A phenylalanine sits almost at the tip of the target's chain, in a loop beside strands rich in isoleucine and leucine. Together they offer a largely hydrophobic surface, bordered by arginines and a lysine. The target is a peptidase S26 domain-containing protein from Robiginitomaculaceae, and our binder is a nanobody.

Here is the target: MFEIVKVRGMSMHPTLAPGDYLILTKARSQMKNLRAGFVVVVDHPKFGIIVKRIKSRGANHIRLIGDGTTSTDSDRLGDIPLSWIKGRVRLIITPKGIRRL

And here is the starting nanobody: QVQLQESGGGSVQAGGSLRLSCVASGSISRILSMDWYRQAPGKQRELVAGILITGSTRYGDFVKGRFTISRDNAKNTVYLQMDSLKPEDTAVYYCAAIVLGDDGSEVSYWGHGTQVTVSS

Co-folded model of the target and the binder:
């Protein structure tokens, strides 16, 4: 199945804008092959639902970065366990249609 | 897999109205958008209208308020109400579905089309 998540912030500008809807998929092959450059949604225990780009991946974690921020945001979030990842985003819905990431 | 069946095409005088229907079947839970396209002889296929899973609608510029797309989720059917028809609206009208693939990409499915003919 899939979920739709609304973009609310500017951390992924200009790739994503507030009011865009993210198509969130969790297919096993996509989660297994997560790598730098992919856009993911994380259910963070402290900060809630966040959307970011993968900066790097280790064996059991990822590090995140926003498209509209410097590398210092990845340091503030630290290592993100893979278990917190809700899914990968490849498609978004805008008022004008469906856009690929 | 998604199957699409158009109906409601036919002949009408200029100024008249037609209502097209498109029924979707198969793996319909993953449909992200249902769209109408048209193609007249010698012309490129062009977007007429679309309705997204969010409920947002879009229209080709030539529509200028004459057509309305709507959806009945209980029947898995999308309608195109075409009013104030002109001879230049004569074309084959196709239903298309944009479907979410298992890998998170998109896949398009197309109906066979229904002819609309508008006489002056």
């Amino acid at each position: 199945m899939f979920e739709i998540v609304k973009v609310r912030g500017m951390s992924m500008h200009p790739t994503l804008a507030p009011g865009d809807y993210l198509i969130l998929t969790k297919a096993r092959s996509q989660m297994k092959n997560l790598r730098a450059g992919f856009v993911v949604v994380v259910d963070h225990p402290k900060f809630g639902i966040i959307v970011k780009r993968i900066k790097s991946r280790g064996a059991n974690h990822i590090r995140l970065i926003g498209d509209g921020t410097t590398s210092t945001d990845s340091d503030r979030l630290g290592d993100i366990p893979l278990s917190w990842i809700k899914g990968r985003v490849r498609l978004i819905i805008t008022p004008k249609g469906i856009r690929r990431l | 897999q998604v199957q699409l069946q158009e109906s409601g095409g036919g002949s009408v005088q200029a100024g008249g109205s037609l209502r097209l229907s498109c029924v979707a079947s198969g793996s319909i839970s993953r449909i992200l958008s249902m769209d109408w396209y048209r193609q007249a002889p010698g012309k490129q296929r062009e977007l007429v209208a679309g309705i997204l899973i969010t409920g947002s609608t879009r229209y080709g510029d030539f529509v200028k308020g004459r057509f309305t797309i709507s959806r009945d989720n209980a029947k898995n059917t999308v309608y195109l109400q075409m009013d104030s028809l002109k001879p230049e609206d004569t074309a084959v009208y196709y239903c298309a579905a944009i479907v979410l693939g298992d890998d998170g990409s998109e896949v398009s499915y197309w109906g066979h089309g229904t002819q609309v003919t508008v006489s002056s």

The complexes we will look at are computer models, so every structure and binding outcome is a prediction rather than a measurement. Numbering runs sequentially along each chain, without an antibody scheme.

That phenylalanine is the target's Phe2, and at the outset all three of the nanobody's binding loops, the CDRs, reach it. Each candidate makes one edit to the best design so far, the incumbent, and is compared with it.

## Candidate 1: L52F

We begin in CDR2 with L52F, which ranks better. The binder's Leu52 lies against the target's Ile93, Gly97 and Ile98, and phenylalanine keeps the same partners. Glycine has no side chain, so a broad ring can plausibly cover this stretch more fully. Nearby, the binder's Arg58 gains packing against target Lys96, while its Thr54 loses touch with target Ile93. Phe52 is carried forward.

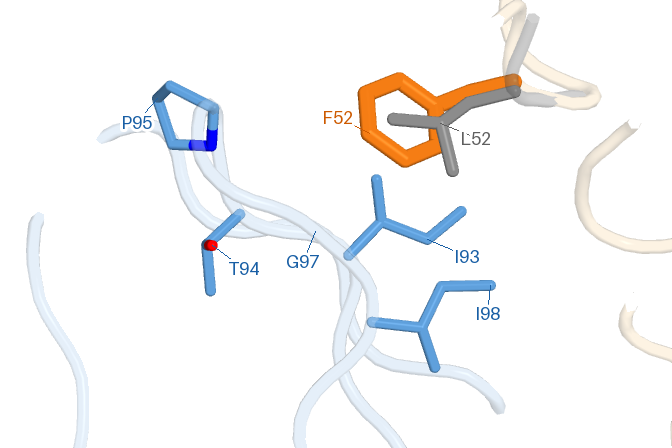
L52F beside target Ile93, Gly97 and Ile98, with the old side chain in gray, the new one in orange and target residues in blue. Each close-up shows one of several predicted models, with close polar atoms joined by dashes; some don't hold up in repeat predictions, and the text doesn't count them.

## Candidate 2: L32M

L32M, in CDR1, ranks far worse. The incumbent's Leu32 nestles among the target's Phe2, Ile23 and Ile98, whereas the methionine version cannot be placed reliably on the target. Both side chains are hydrophobic, so I suspect that leucine's compact, branched shape matters, although there are no new contacts to check that against.

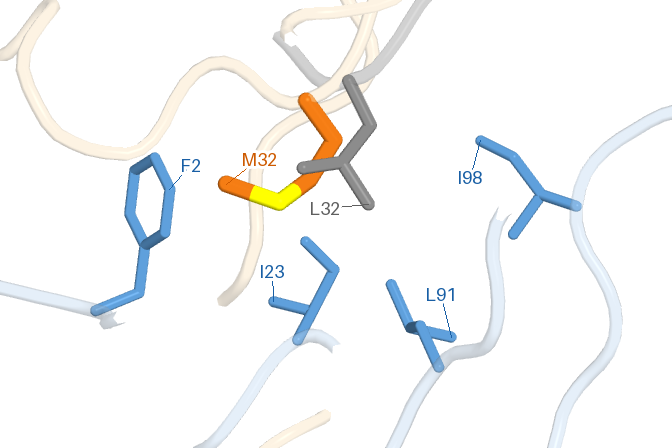
L32M with target Phe2, Ile23, Leu91 and Ile98.

## Candidate 3: T54W

Back in CDR2, T54W brings a large predicted loss. The binder's Thr54 rests on the target's Tyr21, and with tryptophan no dependable binding arrangement emerges. The double ring may simply need more room than this spot offers. We keep the incumbent.

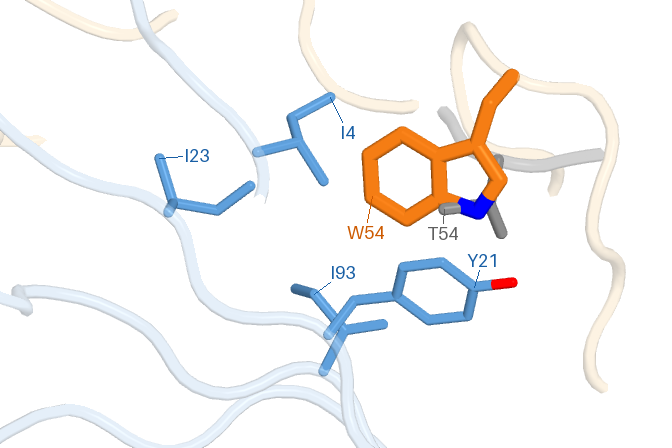
T54W with target Ile4, Tyr21, Ile23 and Ile93.

## Candidate 4: T54I

At the same position, T54I comes out ahead in the prediction. Where threonine touches only the target's Tyr21, isoleucine also reaches Ile4 and Ile93. It branches at the first side-chain carbon, the beta carbon, as threonine does, but has no hydroxyl. A similar shape with more hydrocarbon seems to suit these nonpolar neighbors. Ile54 joins Phe52 in the incumbent.

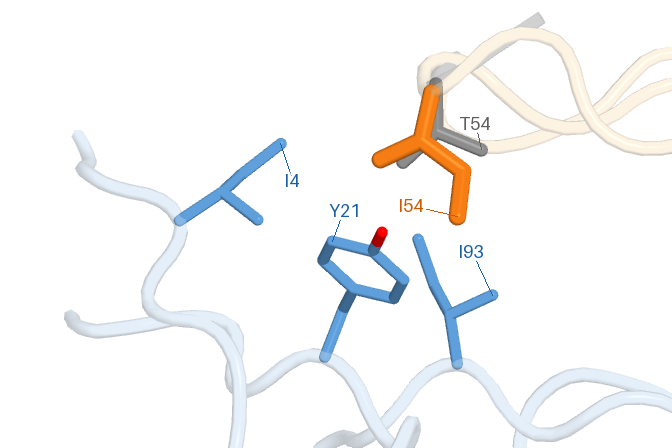
T54I with target Ile4, Tyr21 and Ile93.

## Candidate 5: F52T

With F52T, the design ranks much lower. Threonine keeps the target's Ile93 but gives up Gly97 and Ile98. The binder's Ile53 also loses target Ile4, and a new contact from its Ser33 to target Ile98 does not compensate. Taken with leucine and phenylalanine, this suggests that position 52 rewards a broad hydrophobic surface. Phe52 stays.

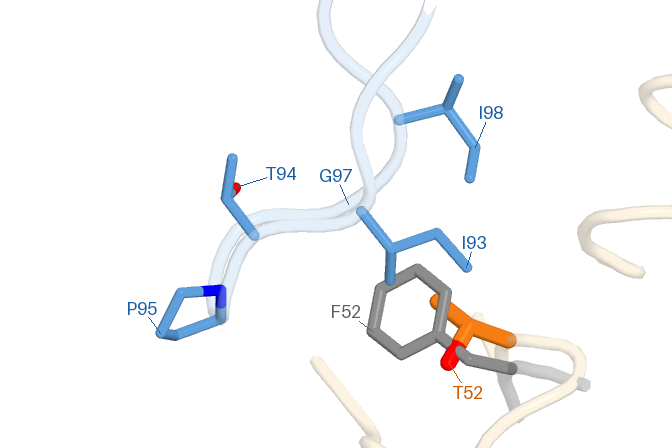
F52T with the target's stretch from Ile93 to Ile98.

## Candidate 6: E106N

Over in CDR3, E106N is predicted to bind more tightly. The binder's Glu106 touches target Leu91 and forms a salt bridge with target Arg100. Asparagine keeps the Leu91 contact and gives up the bridge, so the contacts do not explain the gain. In general, a salt bridge can be worth little once its charges have paid for shedding water. Asn106 enters the incumbent.

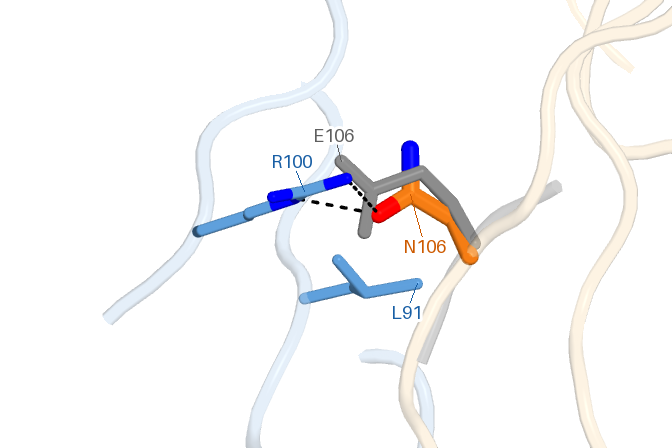
E106N with target Leu91 and Arg100.

## Candidate 7: I54V

I54V leaves the ranking about level. Valine is a carbon shorter than isoleucine, yet still meets the target's Ile4, Tyr21 and Ile93. The nonpolar, beta-branched core they share appears to be enough. With no clear gain, Ile54 remains.

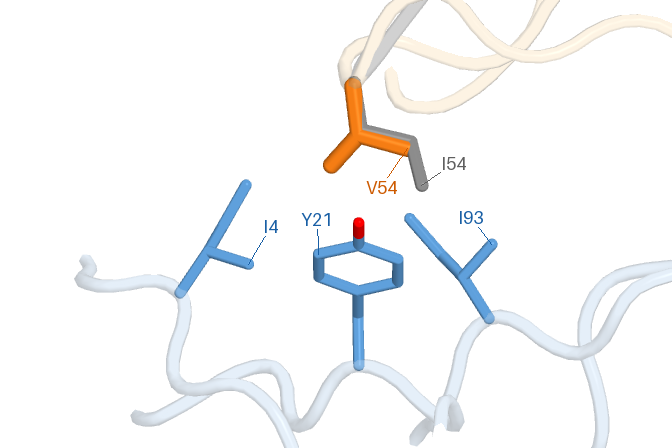
I54V with target Ile4, Tyr21 and Ile93.

## Candidate 8: I54W

I54W comes out far behind in the prediction. Isoleucine's fit against the target's Ile4, Tyr21 and Ile93 gives way to a complex too uncertain to interpret. Tryptophan has now done badly here in two backgrounds, which strengthens the inference that space is limited.

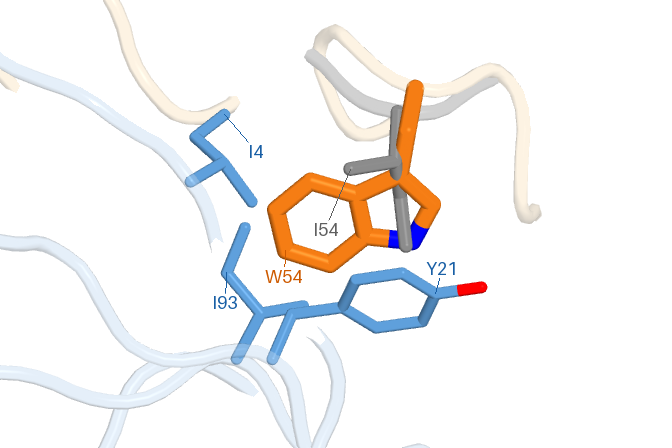
I54W laid onto the earlier design's pose, with target Ile4, Tyr21 and Ile93.

## Candidate 9: L100F

L100F, in CDR3, ranks worse. The binder's Leu100 sits against target Phe2, Ile23 and Thr25, and phenylalanine keeps these while adding Leu24, Arg90 and Leu91. However, the binder's Asp103 loses its backbone hydrogen bond with target Gln30 and its salt bridge with target Arg90. The ring may win its extra contacts by disturbing the rest of the loop. We stay with leucine.

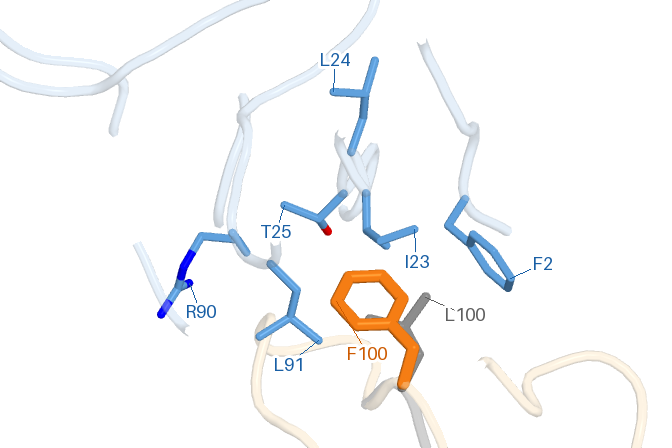
L100F with target Phe2, Ile23, Leu24, Thr25, Arg90 and Leu91.

## Candidate 10: I54M

For I54M, the result is a large predicted loss. The incumbent's Ile54 engages target Ile4, Tyr21 and Ile93, but methionine yields no trustworthy model of the complex. It is hydrophobic too, though longer, unbranched and more flexible. Across all the variants here, the preference seems to be for a side chain that is both compact and nonpolar.

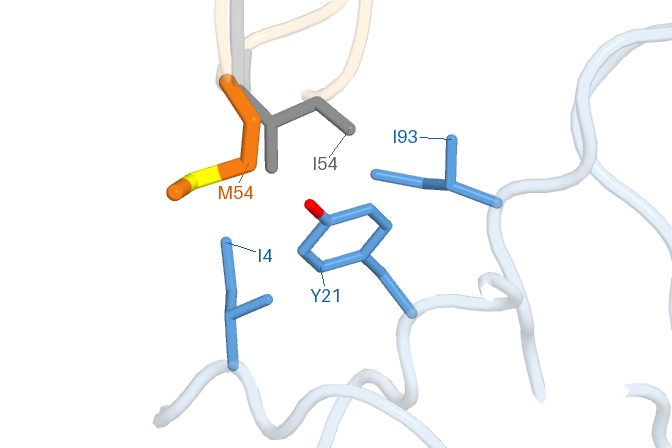
I54M laid onto the earlier design's pose, with target Ile4, Tyr21 and Ile93.

## Candidate 11: G104P

G104P, in CDR3, ranks far lower. The binder's Gly104 only grazes target Thr25, Gln30, Arg90 and Leu91, whereas proline presses on Leu91 and Ile98. Meanwhile, the binder's Leu100 loses target Ile23, its Asp103 loses the hydrogen bond with target Gln30, and its Arg58 stops packing against target Lys96. Proline adds bulk and restricts the backbone, probably forcing the loop into a less suitable shape.

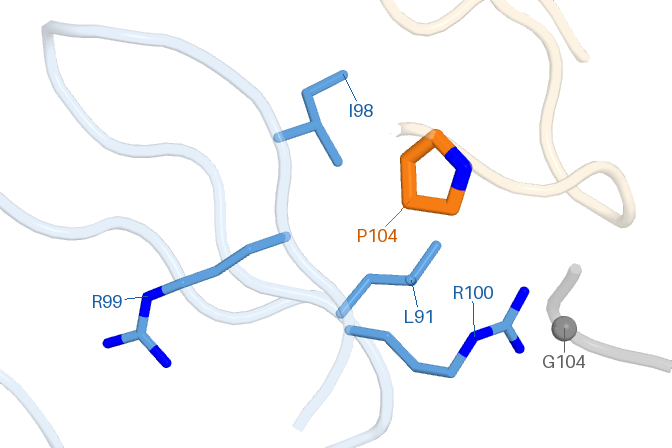
G104P with the old binder laid onto the new pose, beside target Leu91, Ile98, Arg99 and Arg100.

## Candidate 12: D102S

D102S is predicted to bind much more weakly. The binder's Asp102 merely brushes target Ala27 and Gln30, and serine makes no lasting contact. Yet the nanobody shifts on the target, and its Asp103 loses the salt bridge with target Arg90. Direct contacts hardly explain so large an effect. Perhaps Asp102 supports the loop's shape or complements the positive charge nearby, and it stays in the incumbent.

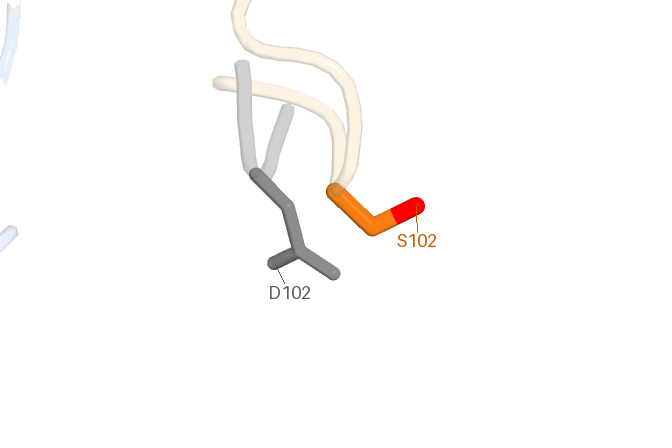
D102S with the old binder laid onto the new pose and no target residue close enough to be drawn.

## Candidate 13: I53T

Returning to CDR2, I53T comes out behind in the prediction. The binder's Ile53 lies against target Phe2 and Ile4, while threonine only skims Ile4 and Ile93. The smaller, more polar side chain gives up the contact with the aromatic ring, which is a likely source of the loss.

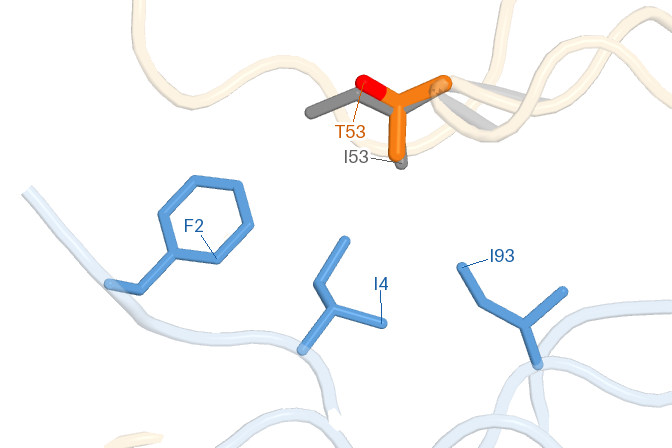
I53T with target Phe2, Ile4 and Ile93.

## Candidate 14: G104A

G104A ranks worse than the incumbent. Alanine turns glycine's glancing contact with target Arg90 into real packing, but the binder's Asp103 loses both its hydrogen bond with target Gln30 and its salt bridge with Arg90. The penalty is milder than proline's. Both results suggest that the loop benefits from glycine's small size or backbone freedom.

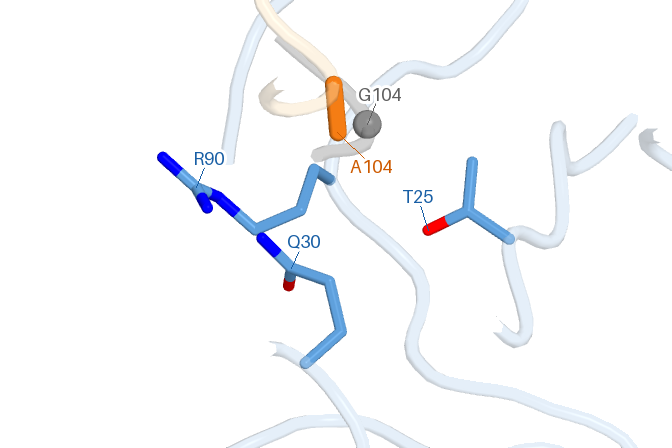
G104A with target Thr25, Gln30 and Arg90.

## Candidate 15: R30K

In CDR1, R30K makes little difference to the ranking. In the incumbent, the binder's Arg30 is in only faint contact with target Met1 and Phe2, and lysine just brushes Phe2. Elsewhere, the binder's Asn106 picks up a backbone hydrogen bond with target Arg100. Either long, positive side chain seems acceptable at this fringe, and Arg30 is retained.

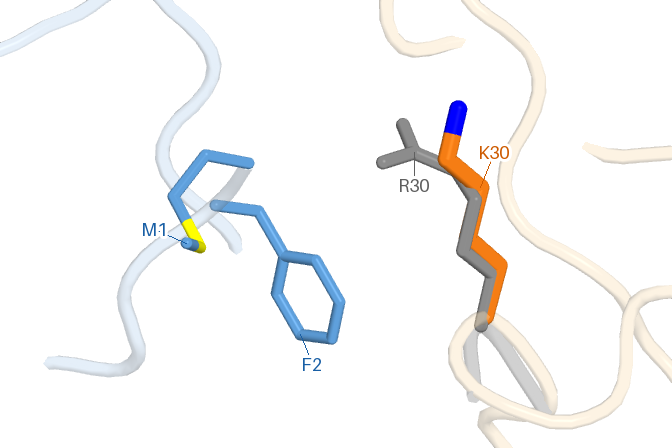
R30K with target Met1 and Phe2.

## Candidate 16: S105T

S105T, in CDR3, ranks about even. The binder's Ser105 lightly touches target Arg90 and Leu91, while threonine settles against Arg90. The binder's Asn106 gains a backbone hydrogen bond with target Arg100, and its Asp103 loses the salt bridge with Arg90. These changes may offset each other, or each may matter little. Either way, losing that bridge does not always lower the rank. Ser105 stays.

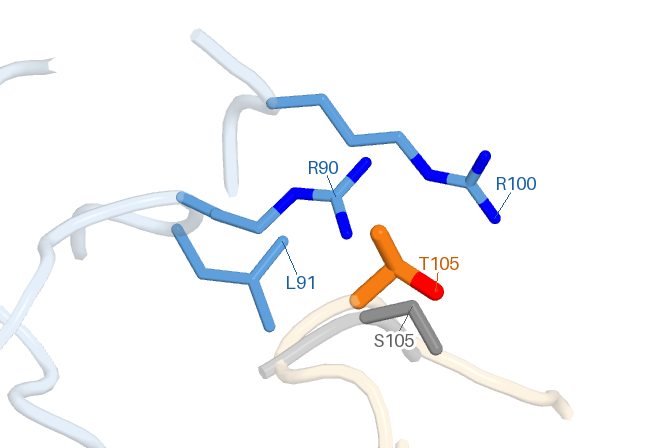
S105T with target Arg90, Leu91 and Arg100.

## The resulting design

The best design overall carries L52F, T54I and E106N. It ranks far better than the starting nanobody, and its interface is predicted with confidence.

Its sequence is: QVQLQESGGGSVQAGGSLRLSCVASGSISRILSMDWYRQAPGKQRELVAGIFIIGSTRYGDFVKGRFTISRDNAKNTVYLQMDSLKPEDTAVYYCAAIVLGDDGSNVSYWGHGTQVTVSS

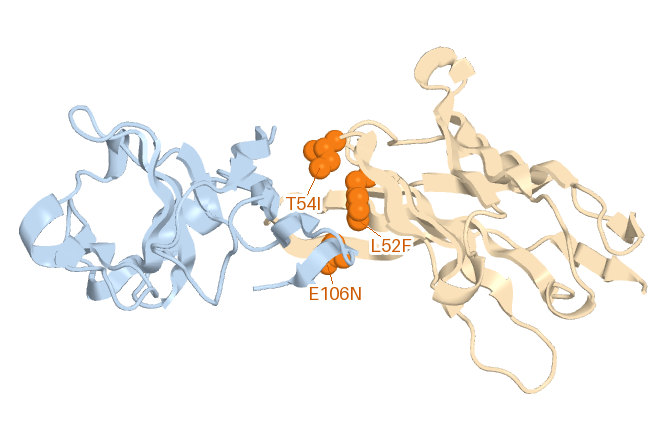
The whole final complex, with the target in pale blue, the binder in pale orange and the side chains that differ from the start as orange spheres.

## What this target wants

The predictions favor hydrophobic side chains shaped to their particular spots. On the binder, that means a broad phenylalanine at 52 over target Ile93, Gly97 and Ile98, and a compact isoleucine or valine at 54 against target Ile4, Tyr21 and Ile93. The binder's Leu32, Ile53 and Leu100 gather around target Phe2, and each ranks above the one replacement tried. The binder's Ile98 against target Ile98, and its Arg58 hydrogen bond to the backbone of target Lys96, complete this surface, though neither position was varied.

Along the polar edge, the predictions favor keeping the binder's Asp102 and Gly104, apparently helping its Asp103 to meet target Gln30 and Arg90. Neutral asparagine is preferred to glutamate at binder position 106, while positions 30 and 105 tolerate the conservative edits tried.

They argue against methionine at binder position 32 or 54, tryptophan at 54, threonine at 52 or 53, and extra bulk at 100 or 104. For this target, an added contact is best judged by what it does to the rest of the loop.